Researcher: The target is a Campylobacter nucleoside phosphorylase: MAHVHGKNCGVLEDIPENRFLIPVSALRDEGTSYHYLPPSREVEISKAGINAIESALSQKNIPYWEVKTWTTDGFYRETVEMVQYRKEEGCQVVEMECSALAACAKFRKVTWAMLLFSADTLADPHKYQEREWGKTSISIALELALDAVLSVVEE

The starting minibinder is: NSRLEALFNDLIAIAKNAPEDEFEDELERSAERIEDAAEDVPGGEELRRKFRRLVDAFKAMLFMFPNDPEARRMARQAFAKVLKKLLRKALAQ

Computed backbone of the complex, before any changes:
Amino acid sequence: MAHVHGKNCGVLEDIPENRFLIPVSALRDEGTSYHYLPPSREVEISKAGINAIESALSQKNIPYWEVKTWTTDGFYRETVEMVQYRKEEGCQVVEMECSALAACAKFRKVTWAMLLFSADTLADPHKYQEREWGKTSISIALELALDAVLSVVEE
Amino acid sequence: NSRLEALFNDLIAIAKNAPEDEFEDELERSAERIEDAAEDVPGGEELRRKFRRLVDAFKAMLFMFPNDPEARRMARQAFAKVLKKLLRKALAQ
């Protein structure tokens, strides 16, 4: 069974706005993934799932970047010091779901991957609201995620 | 012009228009009818597999947004668009 998950994310480095990002690994800064997989610093994302998303984007000539994401359940504890530490570990983006869902998928033997897009601005909600760029990006991401599911080769 | 096309169009309408409190039941009943109809068509097994995969992925997508009506509406619109693409490919065979 194959699934693709679409979500917006925060960025930890200078990534352009409204950019599609494909996590290839996720740092496990949350408790949920440890119920499904043995301790490890990171969860690797399914190659088959990644390839399906990349094929869907490439067919539409949409640029994308492969990233390492920081998955955290302590969103309100993101200090300057913590952010710097995660950047030093190679994380380029932050969100709250990837490593947990990837671990669950591996435990259940489900092909799963994630499509992220960079937030318009993390500190300027007025620009985001006024231009509605986030809504457009979310709609495109959801359609691409479902298109990618039709492209998955599981053999 | 076929039963399968009519069932797809019914599901597309459900995806766009069904009230949220009826949607999941309507979705699964409609999906089962499409899968049954696909079994009766030559070459329909591949369509059935792709269709079930699409439905399962969409249901997982909705599970991500339990309390976000706007995101759920966008997901349902995306599902309708992808259903149309799948139907067009099936008819072009």

How does it sit?

Modeller: All structures and binding effects here are computed predictions, not measurements. The binder's third and fourth helices lie against a target helix. Binder Leu54, Ala57, Met61 and Val82 cover its hydrophobic face of Leu142, Leu146, Val149 and Leu150. Binder Asp56, Ala60 and Met64 meet the target's N-terminal Met1, His3 and His5.

Researcher: Does R53I with A75W help or hurt?

Modeller: It hurts badly, with no reliable complex predicted. Binder Arg53 hydrogen-bonds to the target backbone at Val149 and Leu150, which isoleucine's side chain cannot do. Tryptophan also adds bulk where Ala75 grazes target Leu142. Either could be responsible.

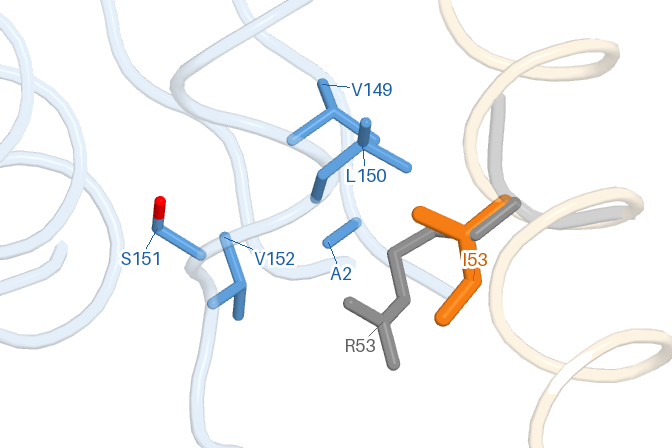
R53I overlaid on the parent pose near target Val149 and Leu150, with the old side chain gray, the new orange and target residues blue. Dashes in these pictures mark polar contacts in a single prediction; the text follows the consensus of the predictions, so the two can differ.

Researcher: Would A57I, F79K and K85R help or hurt the interaction?

Modeller: Hurt greatly; the model finds no convincing placement. Isoleucine may crowd Ala57's contact with target Val149, while lysine puts charge near target Leu146. Arginine preserves the charge with which Lys85 pairs with target Glu143 and Asp147.

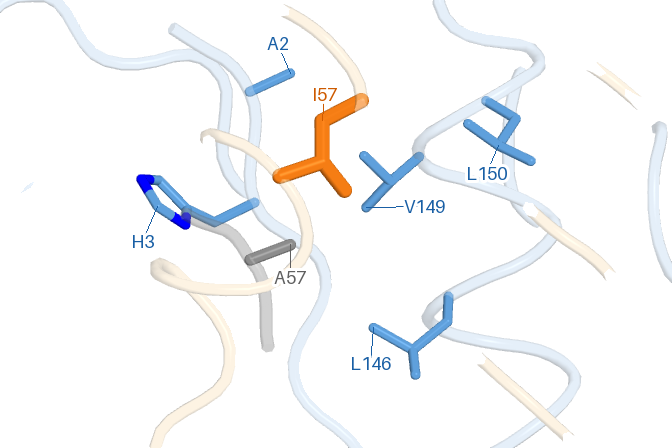
A57I overlaid on the parent pose near target Leu146, Val149 and Leu150.

Researcher: In the model, do M64L and A78L tighten or loosen the complex?

Modeller: They loosen it sharply, leaving the pose uncertain. Met64 rests on target His5, and Ala78 on target Leu142 and Glu143. Leucine might fit poorly at either site.

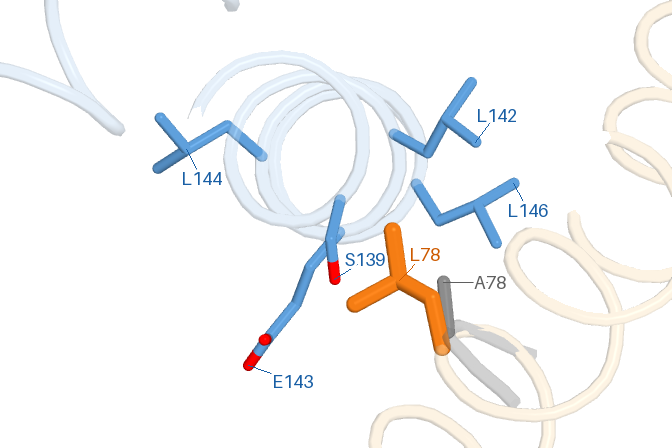
A78L overlaid on the parent pose near target Leu142 and Glu143.

Researcher: Hypothetically, would M74I with A78N make binding worse or better?

Modeller: Much worse, with no dependable pose predicted. Isoleucine replaces the flexible methionine touching target Ser139, and asparagine brings a polar group against target Leu142. Either might disturb the fourth helix's fit.

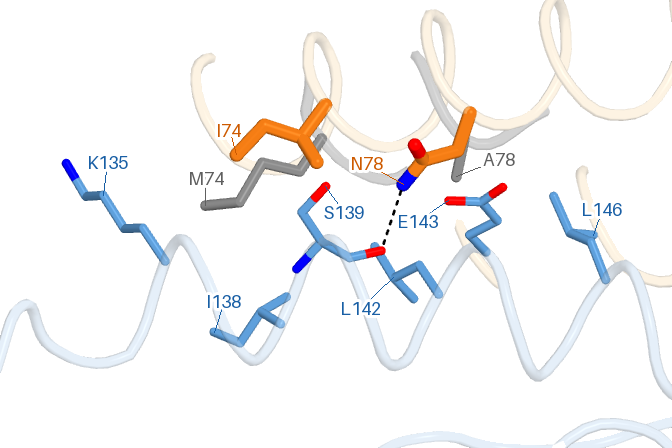
A78N and M74I near target Ser139, Leu142 and Glu143.

Researcher: Would A75W, F79Y and K85R make the binder better?

Modeller: Probably not; it looks worse, and its modelled placement is doubtful. Ala75 and Phe79 only brush target Leu142 and Leu146, so their larger replacements might disrupt the binder's own packing. Arginine again keeps position 85 positive.

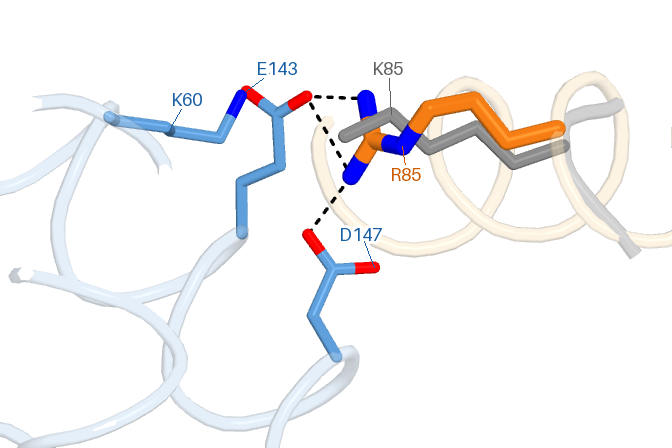
K85R near target Lys60, Glu143 and Asp147.

Researcher: True or false: F58D, M61A and A78V weaken binding.

Modeller: False; predicted binding barely shifts. Position 58 stays marginal, Ala61 gives up most of methionine's contact with target Leu142 and Leu146, and Val78 keeps alanine's partners. Binder Lys81 gains a salt bridge to target Glu143, while binder Met74 leaves target Ser139. Gains and losses may cancel.

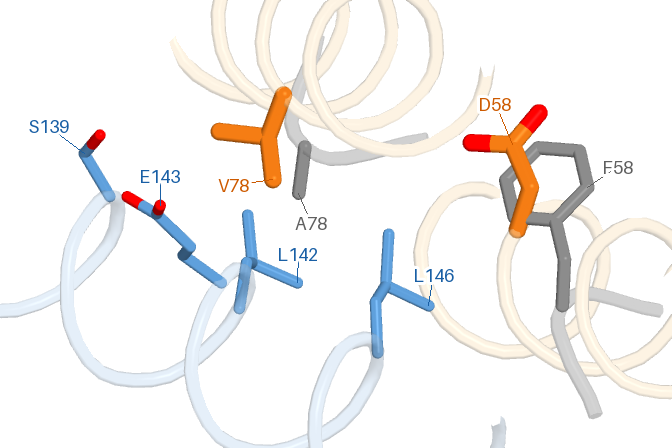
A78V and F58D near target Leu142, Glu143 and Leu146.

Researcher: Does K81V with K85R help or hurt?

Modeller: Neither, in the prediction. Val81 still touches target Glu143, and Arg85 keeps the salt bridges to Glu143 and Asp147, with the target's positive Lys60 still nearby. Binder Glu70 loses its pairing with target Lys135 at no apparent cost.

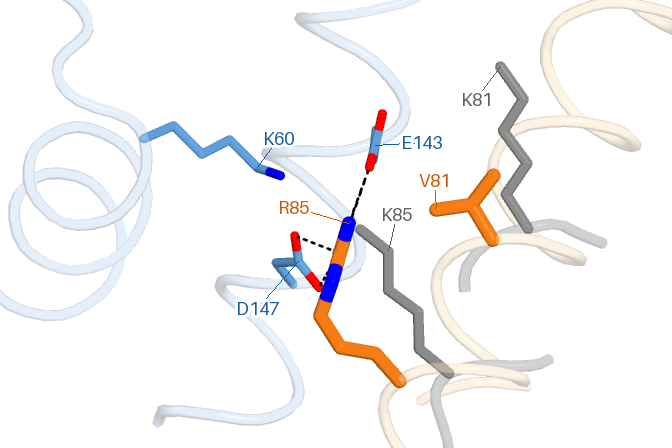
K85R and K81V near target Lys60, Glu143 and Asp147.

Researcher: Would M64Q help or hurt the interaction?

Modeller: Help, the model says. Glutamine lies against target His5 as methionine does, but its amide adds a hydrogen bond to it. That plausibly outweighs lost packing by binder Glu70 and Met74. This variant becomes the parent sequence.

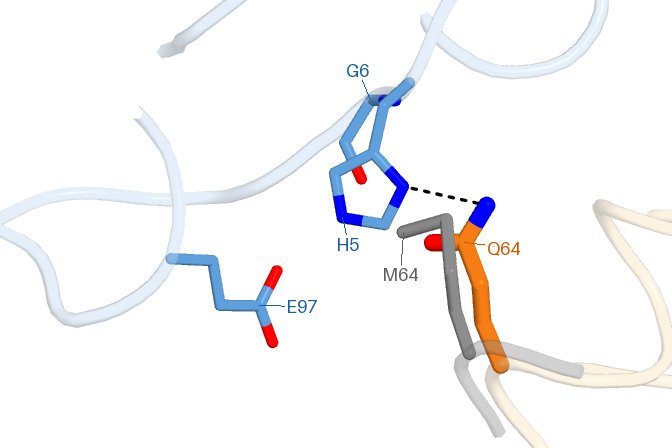
M64Q near target His5 and Gly6.

Researcher: Does F65Y tighten or loosen the modelled complex?

Modeller: Neither; predicted binding is about the same. In the binder's loop, Phe65 leans on target Leu142, whereas tyrosine only skims Leu142 and Gly6. That contact seems dispensable. The parent sequence stays.

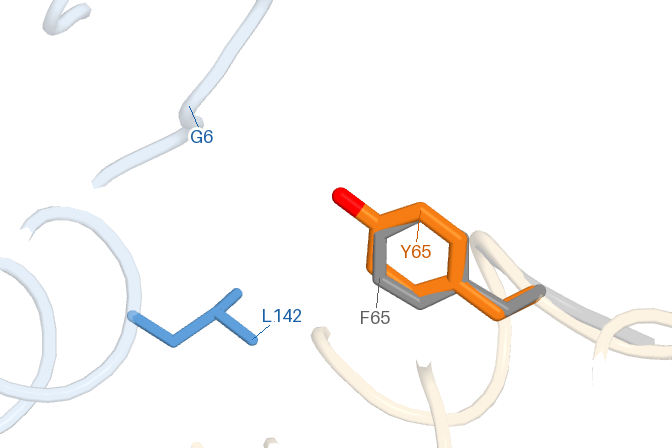
F65Y near target Gly6 and Leu142.

Researcher: Hypothetically, would K50Q with Q64M make binding worse or better?

Modeller: Far worse, as predicted here. Gln50 gains a hydrogen bond to target Leu150's backbone, and binder Leu86 meets Leu150. But Met64 cannot keep glutamine's bond to target His5, and binder Arg53 loses its bond to target Val149. Those losses likely dominate.

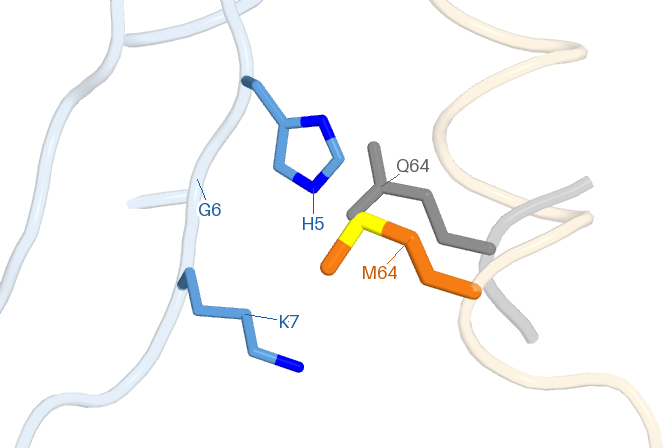
Q64M near target His5, Gly6 and Lys7.

Researcher: Would D56S with Q64M make the binder better?

Modeller: Probably not; the prediction looks worse. Short Ser56 hardly reaches target Met1, which aspartate packs against, and the hydrogen bond to target His5 disappears again. That repeated loss supports glutamine at binder position 64.

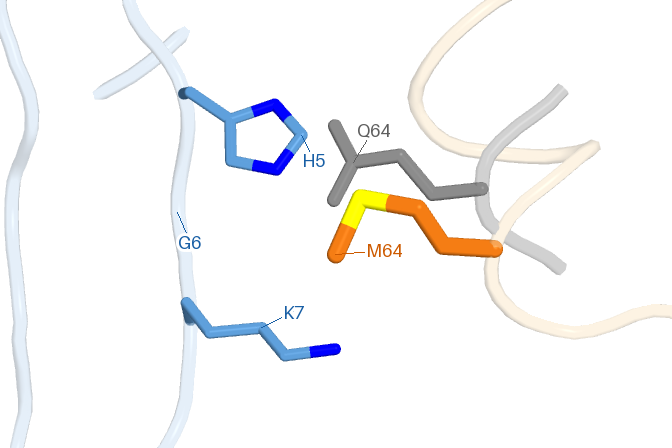
Q64M beside target His5, Gly6 and Lys7.

Researcher: True or false: D56K with E70A weakens binding.

Modeller: True; predicted binding is weaker. Lys56 still touches target Met1, while Ala70 drops a faint contact with target Lys135. Binder Phe65 slips off target Leu142, and binder Arg53 gains a backbone bond to target Val152. These shifts don't clearly explain the decline.

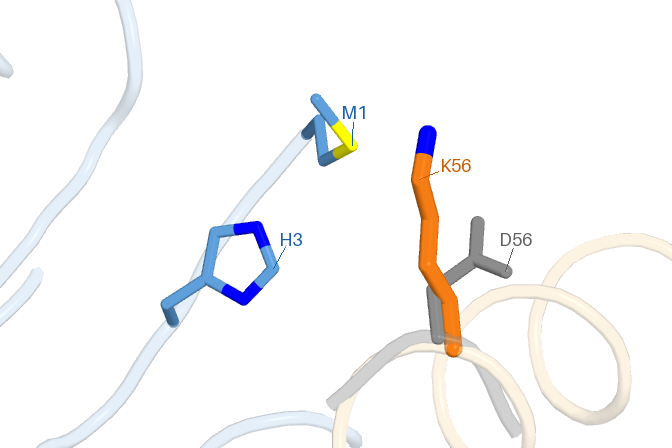
D56K near target Met1 and His3.

Researcher: Does D56Y with F58V help or hurt?

Modeller: It helps in the model. Tyrosine's broad ring covers target His3 as well as Met1, while position 58 remains barely in contact with target Leu146. Binder Arg53 gains a backbone bond to target Val152 and a salt bridge to Glu154, and binder Lys50 settles on target Leu150, although Phe65's packing fades. Tyrosine is an appealing explanation, but isn't tested alone. Both edits enter the parent sequence.

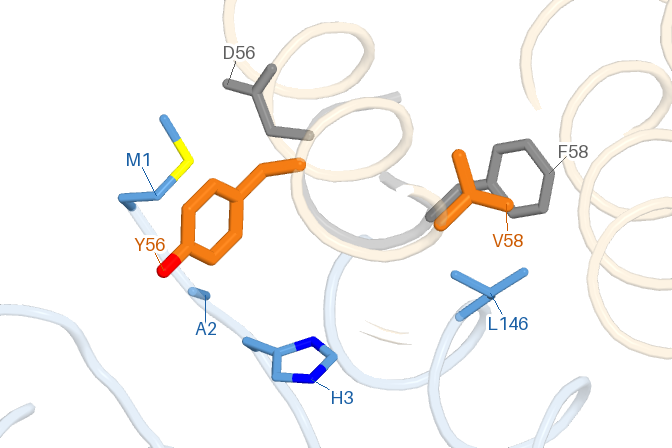
D56Y and F58V near target Met1, His3 and Leu146.

Researcher: Would Q64A with A78L help or hurt the interaction?

Modeller: Hurt severely; no trustworthy complex is predicted. Gln64 now packs on target His5 and hydrogen-bonds to Gly6's backbone, both likely beyond alanine. Leucine may also crowd target Leu142 and Glu143.

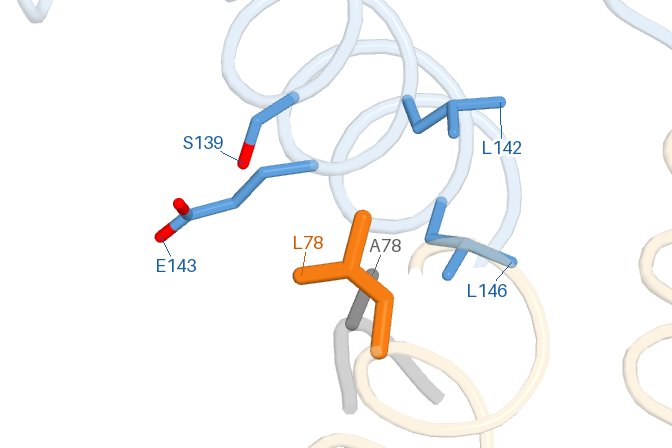
A78L near target Leu142, Glu143 and Leu146.

Researcher: In the model, does R53W tighten or loosen the complex?

Modeller: It loosens it drastically, and the pose becomes unreliable. Arginine bonds to the target backbone at Val149 and Val152 and pairs with Glu154. A rigid, uncharged ring presumably cannot replace that network, and here the edit stands alone.

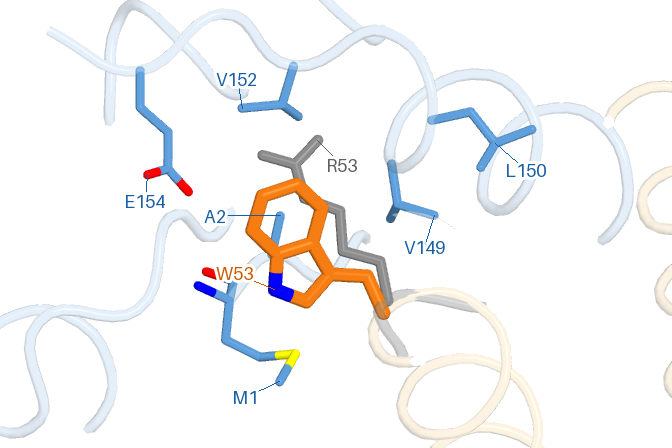
R53W overlaid on the parent pose near target Val149, Val152 and Glu154.

Researcher: Hypothetically, would M74L make binding worse or better?

Modeller: Neither, by prediction. Methionine touches target Ile138 and Ser139; leucine retains only Ser139. This edge seems to accept either hydrophobic side chain, and the parent sequence keeps methionine.

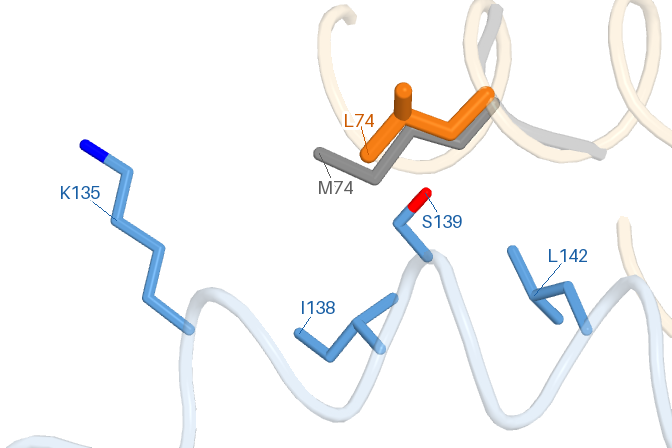
M74L near target Ile138 and Ser139.

Researcher: Would Q64L with A78V make the binder better?

Modeller: Probably not; it looks far worse, without a credible modelled pose. Leucine lacks the amide that bonds to target Gly6. Val78, facing target Leu142 and Glu143, is tolerated in an earlier variant, so suspicion falls on Leu64, though that variant also has other edits.

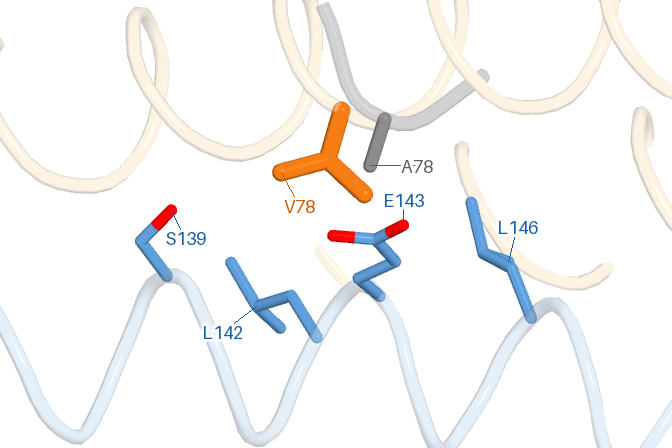
A78V near target Leu142 and Glu143.

Researcher: True or false: V58L, F65Y and A71K weaken binding.

Modeller: False; predicted binding strengthens. Leu58 grazes target Leu146 as valine does, Tyr65 shifts its light touch from target Leu142 to Gly6, and Lys71 brushes target Ile138 as well as Leu142. Binder Tyr56 gains packing on target Ala2. Such light contacts don't reveal which edit matters. All are carried forward.

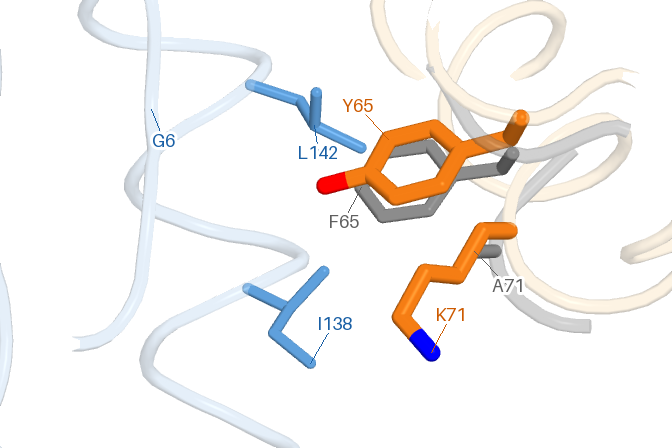
A71K and F65Y near target Gly6, Ile138 and Leu142.

Researcher: Which design is best overall?

Modeller: That last variant, predicted to bind far better than the start, with a confidently modelled interface. It carries D56Y, F58L, M64Q, F65Y and A71K: NSRLEALFNDLIAIAKNAPEDEFEDELERSAERIEDAAEDVPGGEELRRKFRRLVYALKAMLFQYPNDPEKRRMARQAFAKVLKKLLRKALAQ

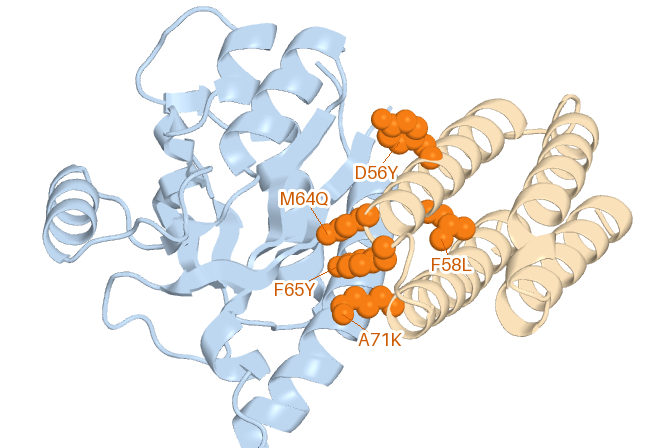
The whole final complex, with the target pale blue, the binder pale orange and side chains differing from the start as orange spheres.

Researcher: What does this target want from a binder?

Modeller: The predictions favor hydrophobic cover for target Leu142, Leu146, Val149 and Leu150, supplied by binder Leu54, Ala57, Met61, Ala78 and Val82, with polar anchors around it. The best-supported anchors are binder Arg53, reaching the target's C-terminal backbone and Glu154, and Gln64, bonding to target His5 and Gly6. The better designs also place tyrosine at 56 against the target's N-terminus and retain a positive residue at 85 facing target Glu143 and Asp147. Binder positions 58, 65 and 74 look more permissive.

The predictions argue against hydrophobic replacements for Arg53 or Gln64. Large side chains at 57, 75 and 78, and changes to Phe79, also look risky, although that evidence comes only from combined edits.